# Nanobody mutations against a Lachnospiraceae acylphosphatase

The target, acylphosphatase from Lachnospiraceae: MNKKIRRRFCFKGHVQGVGFRYKTYYLAQKYNVTGWVQNEFDGSVTSEVQGDEVSVDLILQALFNDRYIRIDDMETKALPLEENERGFAMRN

The starting nanobody, numbered sequentially like the target: QVQLVETGGGLVQPGGSLRLSCTASGFTVSDYNNTWYRQAPGKQRELVAVIFAAIGSTNYTDSVRGRFTISRDNTKNMVYLQMNSLKPEDTAVYYCNVWEFSSWGQGTQVTVSS

Computed backbone of the complex, before any changes:
């Protein structure tokens, strides 16, 4: 069963300057999800990701497994789907 | 009202083992990504382990990889952390959590000391 979801994430740790946004963009293309990722002034990275639950978990697994990214904490919030969203954007 | 209660902490010698338990109420653990965090004195709370609900795989912070195992028992609505080969650096209060929830339990103290 491929339930489609949308979530906002806030990643904290050593997450800026390590290719986080580029890896997230690449994974979004690979798993066919939409949304965006951006650096925040406080050193965190935020993202909204929309796709099936398996694809979203695979993206998270890959980010957590990356050699250069260290995620010390993550927060998430469920969001309503964005029906007309296409593509995945790197912001900031 | 959702609630997570941690048990199973204690005093243990280096090299020993403990199994932490997390009793969940108000929600079904299999519907969410379940985590364990820890907080040592003077440090920020840090992620230790996660189990991904939709794919069933797990991940760990590097300092515990190979020594700790997160698991769950869906029939009891519980999450566990098996902690082997414990080190003094593992001394902390341990918390279970679900990222979507904004509240934390009291945690369970793990002390690794000779």
């Amino acid at each position: 069963m491929n339930k489609k979801i949308r979530r906002r994430f806030c990643f904290k740790g050593h997450v800026q300057g390590v290719g986080f946004r580029y890896k997230t963009y690449y994974l979004a293309q690979k798993y066919n999800v939409t949304g965006w990722v951006q650096n925040e002034f406080d050193g965190s990275v935020t993202s909204e990701v929309q796709g099936d639950e398996v694809s979203v978990d695979l993206i998270l697994q890959a980010l957590f497994n990356d050699r250069y990214i260290r995620i010390d904490d993550m927060e998430t919030k469920a969001l309503p789907l964005e029906e007309n969203e296409r593509g995945f954007a790197m912001r900031n | 009202q959702v609630q997570l209660v941690e048990t199973g902490g204690g005093l243990v010698q280096p090299g020993g083992s403990l199994r932490l338990s997390c009793t969940a109420s108000g929600f079904t653990v299999s519907d969410y990504n379940n985590t364990w965090y820890r907080q040592a004195p003077g440090k920020q709370r840090e992620l230790v382990a996660v189990i991904f609900a939709a794919i069933g795989s797990t991940n760990y912070t590097d300092s515990v990889r190979g020594r700790f195992t997160i698991s769950r028992d869906n029939t009891k609505n519980m999450v566990y952390l098996q902690m082997n080969s414990l080190k003094p650096e593992d001394t902390a209060v341990y918390y279970c959590n679900v990222w979507e929830f904004s509240s934390w339990g009291q945690g369970t103290q793990v002390t690794v000391s000779s």

None of these binders was made or tested; all structures and binding effects are predictions.

## Ala53Asn + Ala54Gln + Ile55Lys + Glu100Thr

Problem: The starting nanobody is the first template, meaning the best design so far. Is predicted binding gained or reduced with these mutations?

Solution: Greatly reduced, and the design has no reliable pose. In the template's CDR2 loop, Ala53 grazes target Asp57, while Ala54 and Ile55 lie against the helix carrying it. In CDR3, Glu100 forms a salt bridge with target Arg7. Crowding the helix with polar side chains or losing that bridge could be responsible.

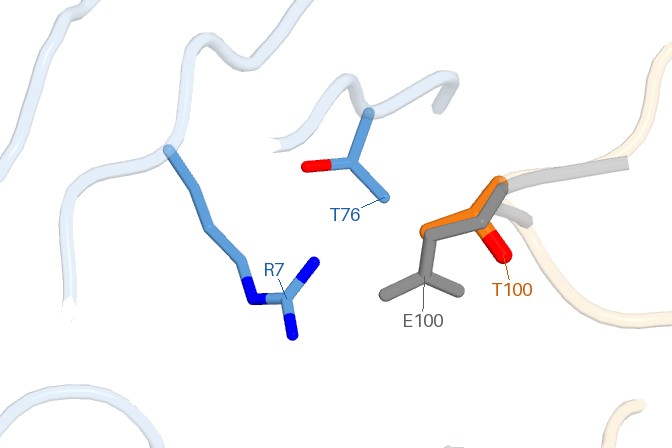
Glu100Thr, laid onto the template's pose near target Arg7 and Thr76, with the old side chain gray, the new one orange and target residues blue. In every panel, a dashed line is a polar contact in that particular model; only those that persist from model to model count as bonds in the text.

## Asn33Tyr

Problem: How does the Asn33Tyr design fare against the template?

Solution: It fares better in the prediction and becomes the template. In CDR1, Asn33 offers only a hydrogen bond to target Asp57. Tyrosine keeps that bond and packs against target Arg7, Asp57, Leu60 and Thr76, while the binder's backbone at 53 and 55 gains bonds to Asp57. The ring probably helps by filling the space between the target's helix and strands.

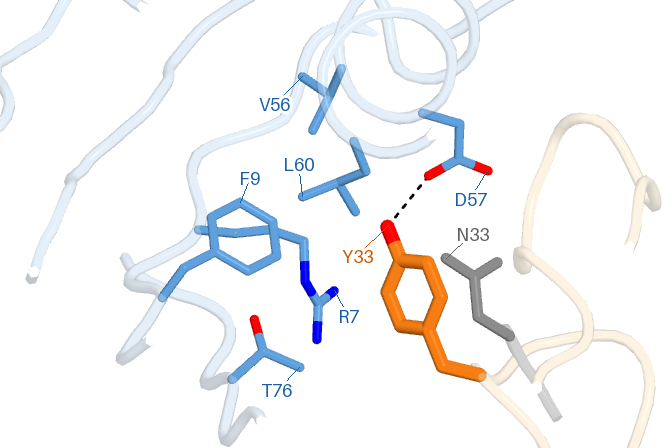
Asn33Tyr with target Arg7, Phe9, Val56, Asp57, Leu60 and Thr76.

## Asn34Pro + Ala53Val + Trp99Phe + Phe101Gly

Problem: Is this combination favourable for predicted binding?

Solution: Yes, favourable, and all four mutations carry forward. Position 34 stays off the target, Val53 keeps the backbone bond to target Asp57, and Gly101 only brushes target Thr76. Phe99 gives up tryptophan's contacts with target Phe64 and Met74, and the binder's Glu100 loses its salt bridge. However, the binder's Tyr33 now reaches target Phe9 and Met74 and hydrogen-bonds to Arg7. Smaller CDR3 residues may let it settle deeper, though no mutation is isolated.

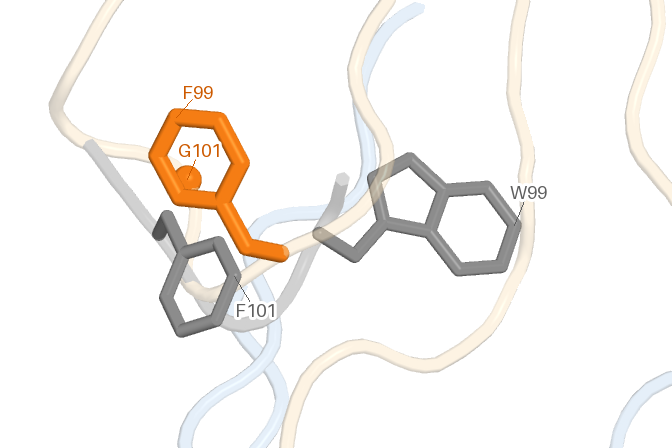
Trp99Phe + Phe101Gly, with the old binder laid onto the new pose and no target residue close enough to draw.

## Gly56Asn

Problem: Is binding expected to be gained or reduced with Gly56Asn?

Solution: Neither; it is about unchanged, and the template stays. Neither glycine nor asparagine makes lasting target contact from this CDR2 position, so the added amide apparently has little to do.

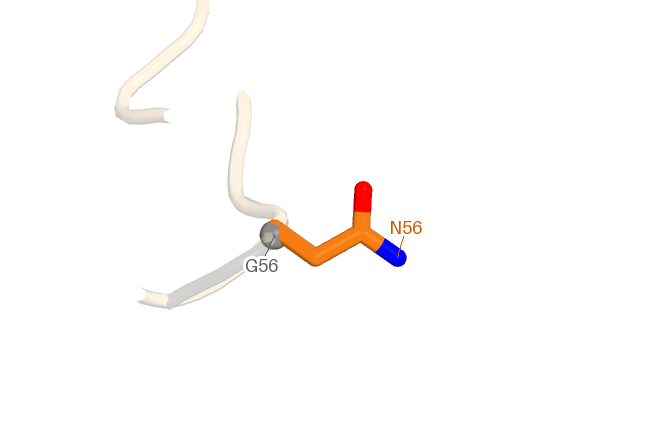
Gly56Asn, with no target residue close enough to draw.

## Tyr33His + Glu100Asp

Problem: How does this design compare with the template?

Solution: It is predicted to fare worse. His33 keeps the hydrogen bond to target Asp57 and touches Phe9, Leu60 and Met74, but loses Arg7 and Thr76. The template's Glu100 packs against target Lys77 and bonds to the Ala78 backbone, whereas Asp100 hardly makes contact. Both replacements are shorter, so lost reach is a plausible cause.

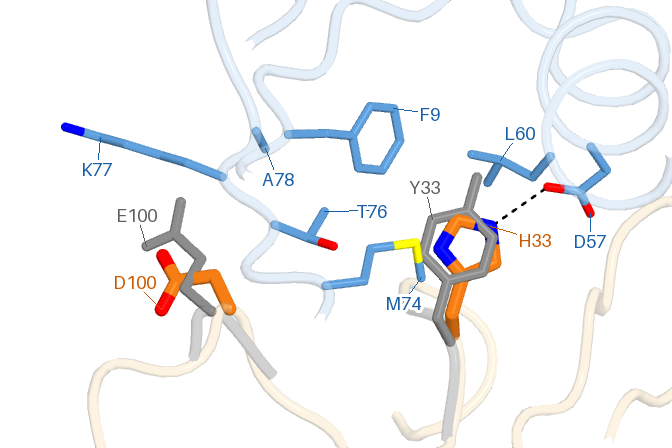
Tyr33His + Glu100Asp with target Phe9, Asp57, Leu60, Met74, Thr76, Lys77 and Ala78.

## Asn59Ile

Problem: Does the prediction count Asn59Ile as a favourable change?

Solution: No, unfavourable. Asn59, in CDR2, packs against target Phe64 and hydrogen-bonds to target Asn65. Isoleucine keeps the packing but cannot make that bond, and framework Tyr37 also loses its bond to the target's Met74 backbone. This site seems to need a polar partner.

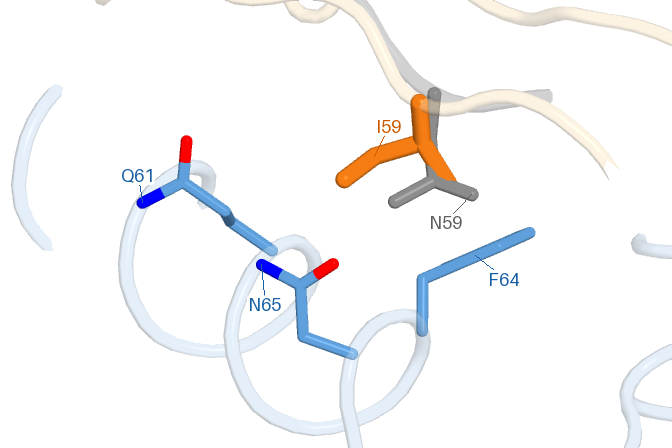
Asn59Ile with target Gln61, Phe64 and Asn65.

## Phe52Met + Val53His

Problem: Is modelled binding gained or reduced with this pair?

Solution: Sharply reduced. In CDR2, Phe52 covers target Asp57, Leu60, Gln61 and Phe64; methionine loses Gln61. His53 adds packing against target Glu53, but the binder's Tyr33 loses its Arg7 bond and Thr76 contact. A flexible chain may replace the flat ring poorly, or histidine may disturb its neighbours.

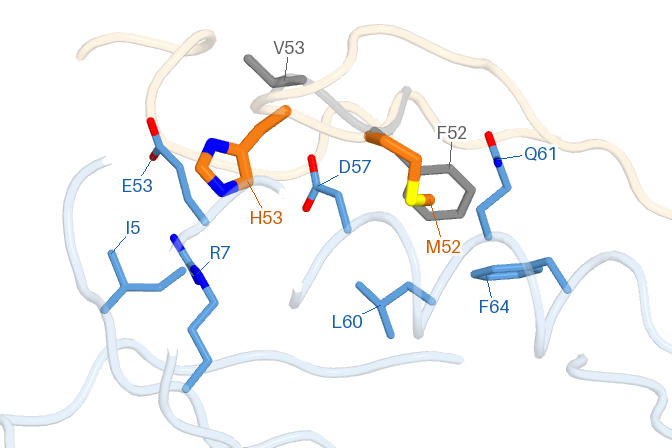
Phe52Met + Val53His with target Ile5, Arg7, Glu53, Asp57, Leu60, Gln61 and Phe64.

## Tyr32Asn + Tyr33Lys + Val53Gln + Glu100Gln

Problem: How does this design fare against the template?

Solution: Far worse, by prediction. Lys33 forms a salt bridge with target Asp57 and touches Leu60, but abandons tyrosine's other partners. Asn32 loses target Arg7, Gln100 loses target Lys77 and Ala78, and Gln53 keeps the backbone bond. The new charge pair probably cannot repay so much lost packing.

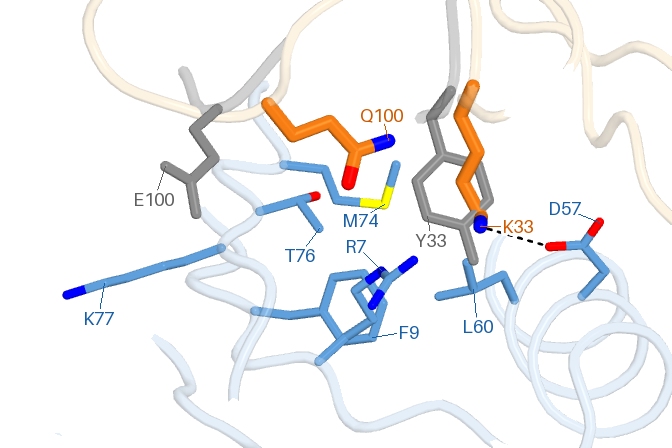
Tyr33Lys + Glu100Gln with target Arg7, Phe9, Asp57, Leu60, Met74, Thr76 and Lys77.

## Tyr33His + Val53Ala

Problem: Is this pair expected to favour binding?

Solution: No, it is unfavourable. Ala53 bonds to target Asp57 through its backbone, just as valine does. His33 also bonds to Asp57 but loses target Arg7, Met74 and Thr76, making the smaller ring the likelier cause.

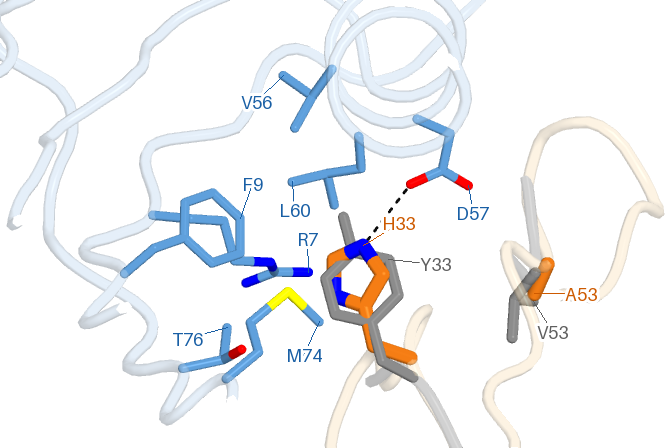
Tyr33His + Val53Ala with target Arg7, Phe9, Val56, Asp57, Leu60, Met74 and Thr76.

## Ser30Leu + Tyr32Asp

Problem: Is predicted binding gained or reduced with these CDR1 mutations?

Solution: Neither; it is essentially unchanged, and the template stays. Position 30 has no lasting target contact either way. Asp32 packs against target Arg7, as tyrosine does, and adds a salt bridge. Its benefit may be offset by the cost of stripping water from the charges.

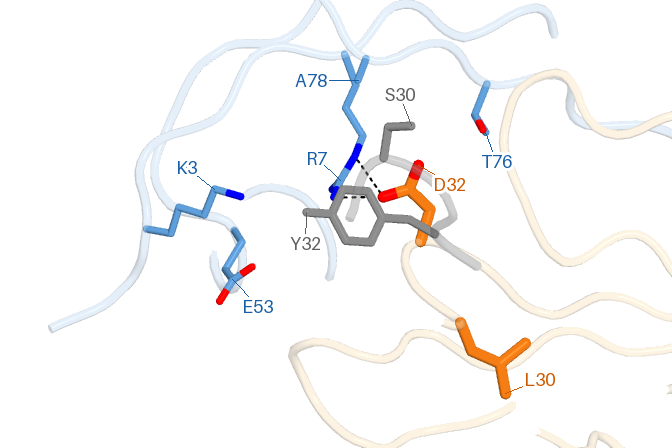
Ser30Leu + Tyr32Asp with target Lys3, Arg7, Glu53, Thr76 and Ala78.

## Tyr32Phe + Val50Ser + Phe52Glu + Ala54Met

Problem: How does this design compare with the template?

Solution: It is computed to fare much worse, with no dependable pose. In the template, Tyr32 touches target Arg7, Val50 and Phe52 share target Phe64, and Ala54 sits against the helix. Serine and glutamate remove hydrophobic cover, glutamate could repel target Asp57, and methionine may not fit. Their effects cannot be separated.

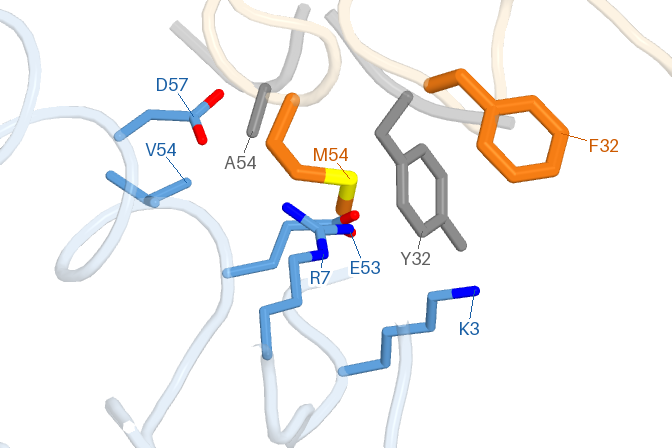
Tyr32Phe + Ala54Met, laid onto the template's pose, with target Lys3, Arg7, Glu53, Val54 and Asp57.

## Tyr33Ala + Phe52Leu + Ile55Gln + Glu100Lys

Problem: Is this combination favourable for modelled binding?

Solution: No, strongly unfavourable, and the pose is too uncertain to read. The design removes the rings at 33 and 52, puts a polar residue where Ile55 meets target Val54 and Leu58, and places a positive charge where Glu100 meets target Lys77. Losing both rings probably leaves little to anchor it.

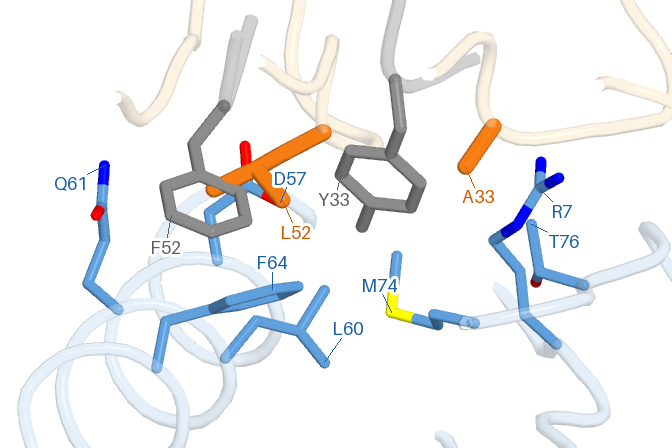
Tyr33Ala + Phe52Leu with target Arg7, Asp57, Leu60, Gln61, Phe64, Met74 and Thr76.

## Phe52Tyr + Ala54Ser

Problem: Is binding expected to be gained or reduced with these added hydroxyls?

Solution: Greatly reduced. Tyr52 loses phenylalanine's contact with target Phe64. Ser54 trades packing against target Asp57 for an extra hydrogen bond to it. These modest shifts do not fully explain so large a drop, though the surface may be too snug for added polar atoms.

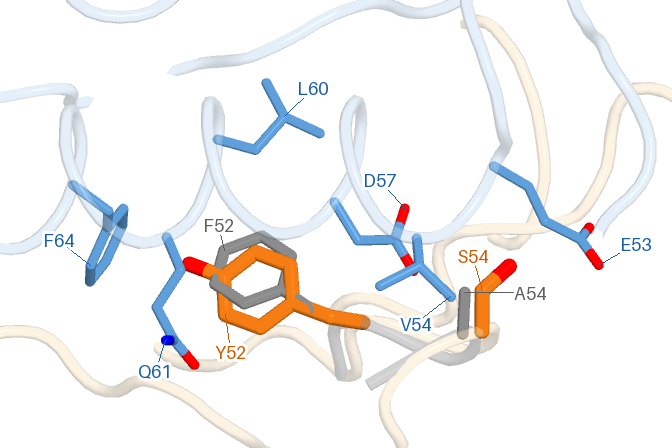
Phe52Tyr + Ala54Ser with target Glu53, Val54, Asp57, Leu60, Gln61 and Phe64.

## Tyr32Gly + Glu100Gly

Problem: How does this design fare against the template?

Solution: It fares better in the prediction and becomes the template. Position 32 loses target Arg7, position 100 loses target Lys77 and Ala78, and framework Tyr37 and Leu47 lose bonds to the target's backbone. In exchange, the binder's Phe99 pairs backbone to backbone with target Thr76, and Gly101's backbone bonds to target Asp73. Glycine's flexibility may let CDR3 lie along this strand, although either mutation could contribute.

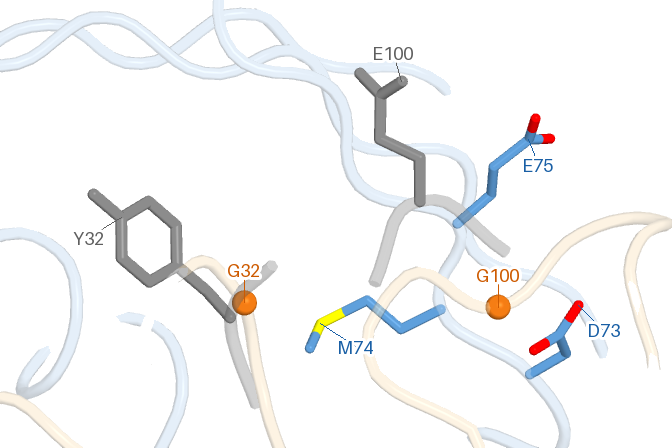
Tyr32Gly + Glu100Gly, with the old binder laid onto the new pose, near target Asp73, Met74 and Glu75.

## Ile55Ala + Asn59Ser

Problem: Is this pair favourable for predicted binding?

Solution: Neutral, so the template stays. Ala55 gives up target Val54, Leu58 and Gln61 but gains a backbone bond to Asp57. Ser59 loses target Phe64 yet keeps the bond to Asn65. Hydrogen bonding seems to matter more than bulk here.

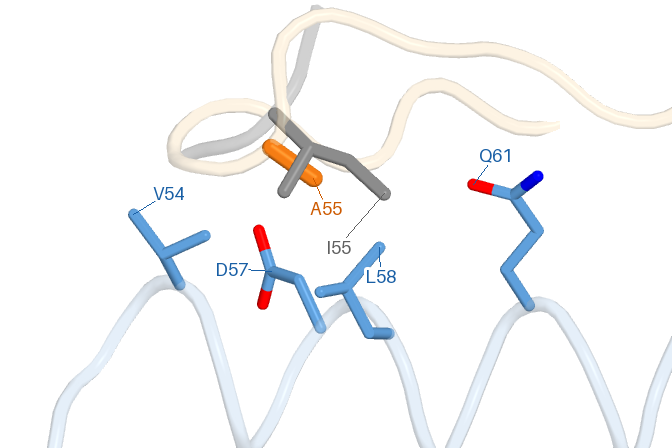
Ile55Ala with target Val54, Asp57, Leu58 and Gln61.

## Ile55Trp + Gly101Ser

Problem: Is computed binding gained or reduced with these mutations?

Solution: Heavily reduced. Despite its size, Trp55 retains only target Val54 among isoleucine's partners. Ser101 loses the backbone bond to target Asp73, and the binder's Tyr33 loses Asp57. Tryptophan may push the binder off the helix, or serine may hinder the CDR3 conformation.

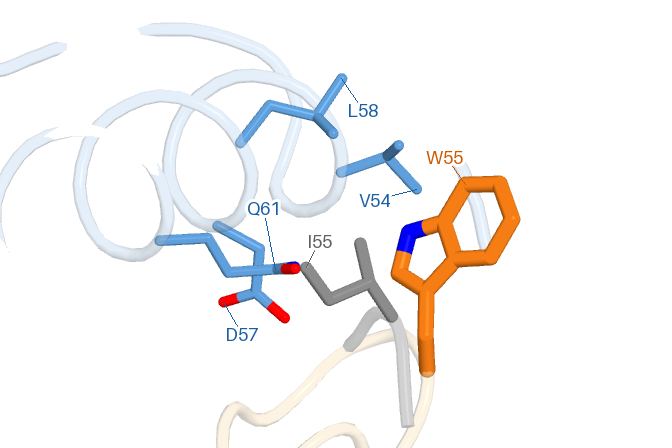
Ile55Trp with target Val54, Asp57, Leu58 and Gln61.

## Tyr33His + Pro34Asn + Phe99Trp + Gly101Tyr

Problem: How does this design compare with the template?

Solution: It is predicted to fare far worse. His33 keeps only a hydrogen bond to target Arg7, and Asn34 stays off the target. Trp99 packs against Arg7, but the CDR3 backbone bonds to target Thr76 and Asp73 disappear. New framework contacts, including a salt bridge from Arg45 to target Asp73, apparently cannot compensate.

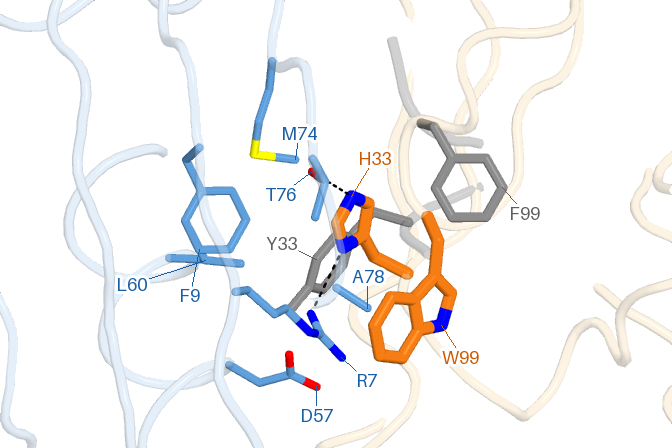
Tyr33His + Phe99Trp with target Arg7, Phe9, Asp57, Leu60, Met74, Thr76 and Ala78.

## Ile55Leu + Ser57Thr + Phe99Arg + Gly101Arg

Problem: Is this combination expected to favour binding?

Solution: No, it is unfavourable. Leu55 swaps contact with target Val54 for a backbone bond to Asp57, and Thr57 keeps serine's bond to target Gln61. Arg101 forms salt bridges with target Asp73 and Glu75 but sits near the like-charged Lys12, while Arg99 loses the pairing with target Thr76. Repulsion and lost backbone bonds may outweigh the bridges.

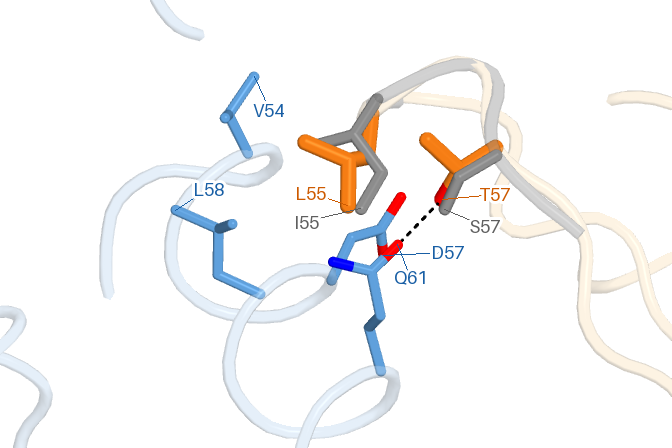
Ile55Leu + Ser57Thr with target Val54, Asp57, Leu58 and Gln61.

## The resulting design

The best design carries Tyr32Gly + Asn33Tyr + Asn34Pro + Ala53Val + Trp99Phe + Glu100Gly + Phe101Gly. It is predicted to bind far better than the starting nanobody, with a confidently modelled interface.

Its sequence: QVQLVETGGGLVQPGGSLRLSCTASGFTVSDGYPTWYRQAPGKQRELVAVIFVAIGSTNYTDSVRGRFTISRDNTKNMVYLQMNSLKPEDTAVYYCNVFGGSSWGQGTQVTVSS

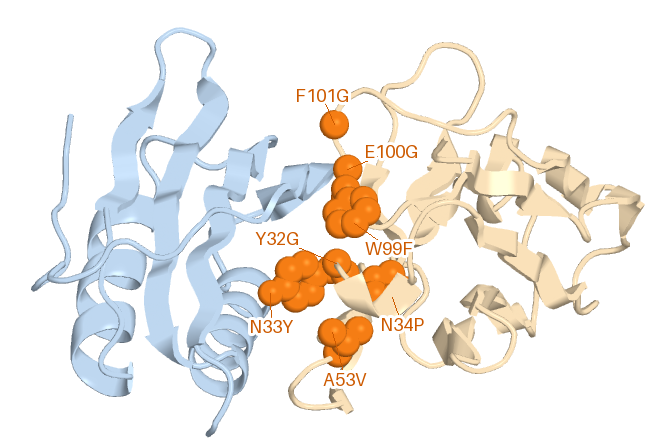
The final complex, with the target pale blue, the binder pale orange and side chains that differ from the start as orange spheres.

## What this target wants

The predictions favour tyrosine at binder position 33, spanning helix and strands and hydrogen-bonding to target Arg7 and Asp57. They also favour phenylalanine at 52, which joins the binder's Leu47 and Val50 around target Phe64.

Along the helix, the preferred binder has alanine at 54, isoleucine or alanine at 55, and small polar residues at 57 and 59 for target Gln61 and Asn65. Along the strand, Phe99 followed by glycines allows backbone bonds to target Thr76 and Asp73, which framework Tyr37 also contacts. Binder positions 30, 32 and 56 appear tolerant.

The predictions argue against losing the hydrogen bond at 59 and, on evidence from combined mutations, against shrinking Tyr33, replacing Phe52, crowding 54 and 55, or trading packing and backbone bonds for salt bridges.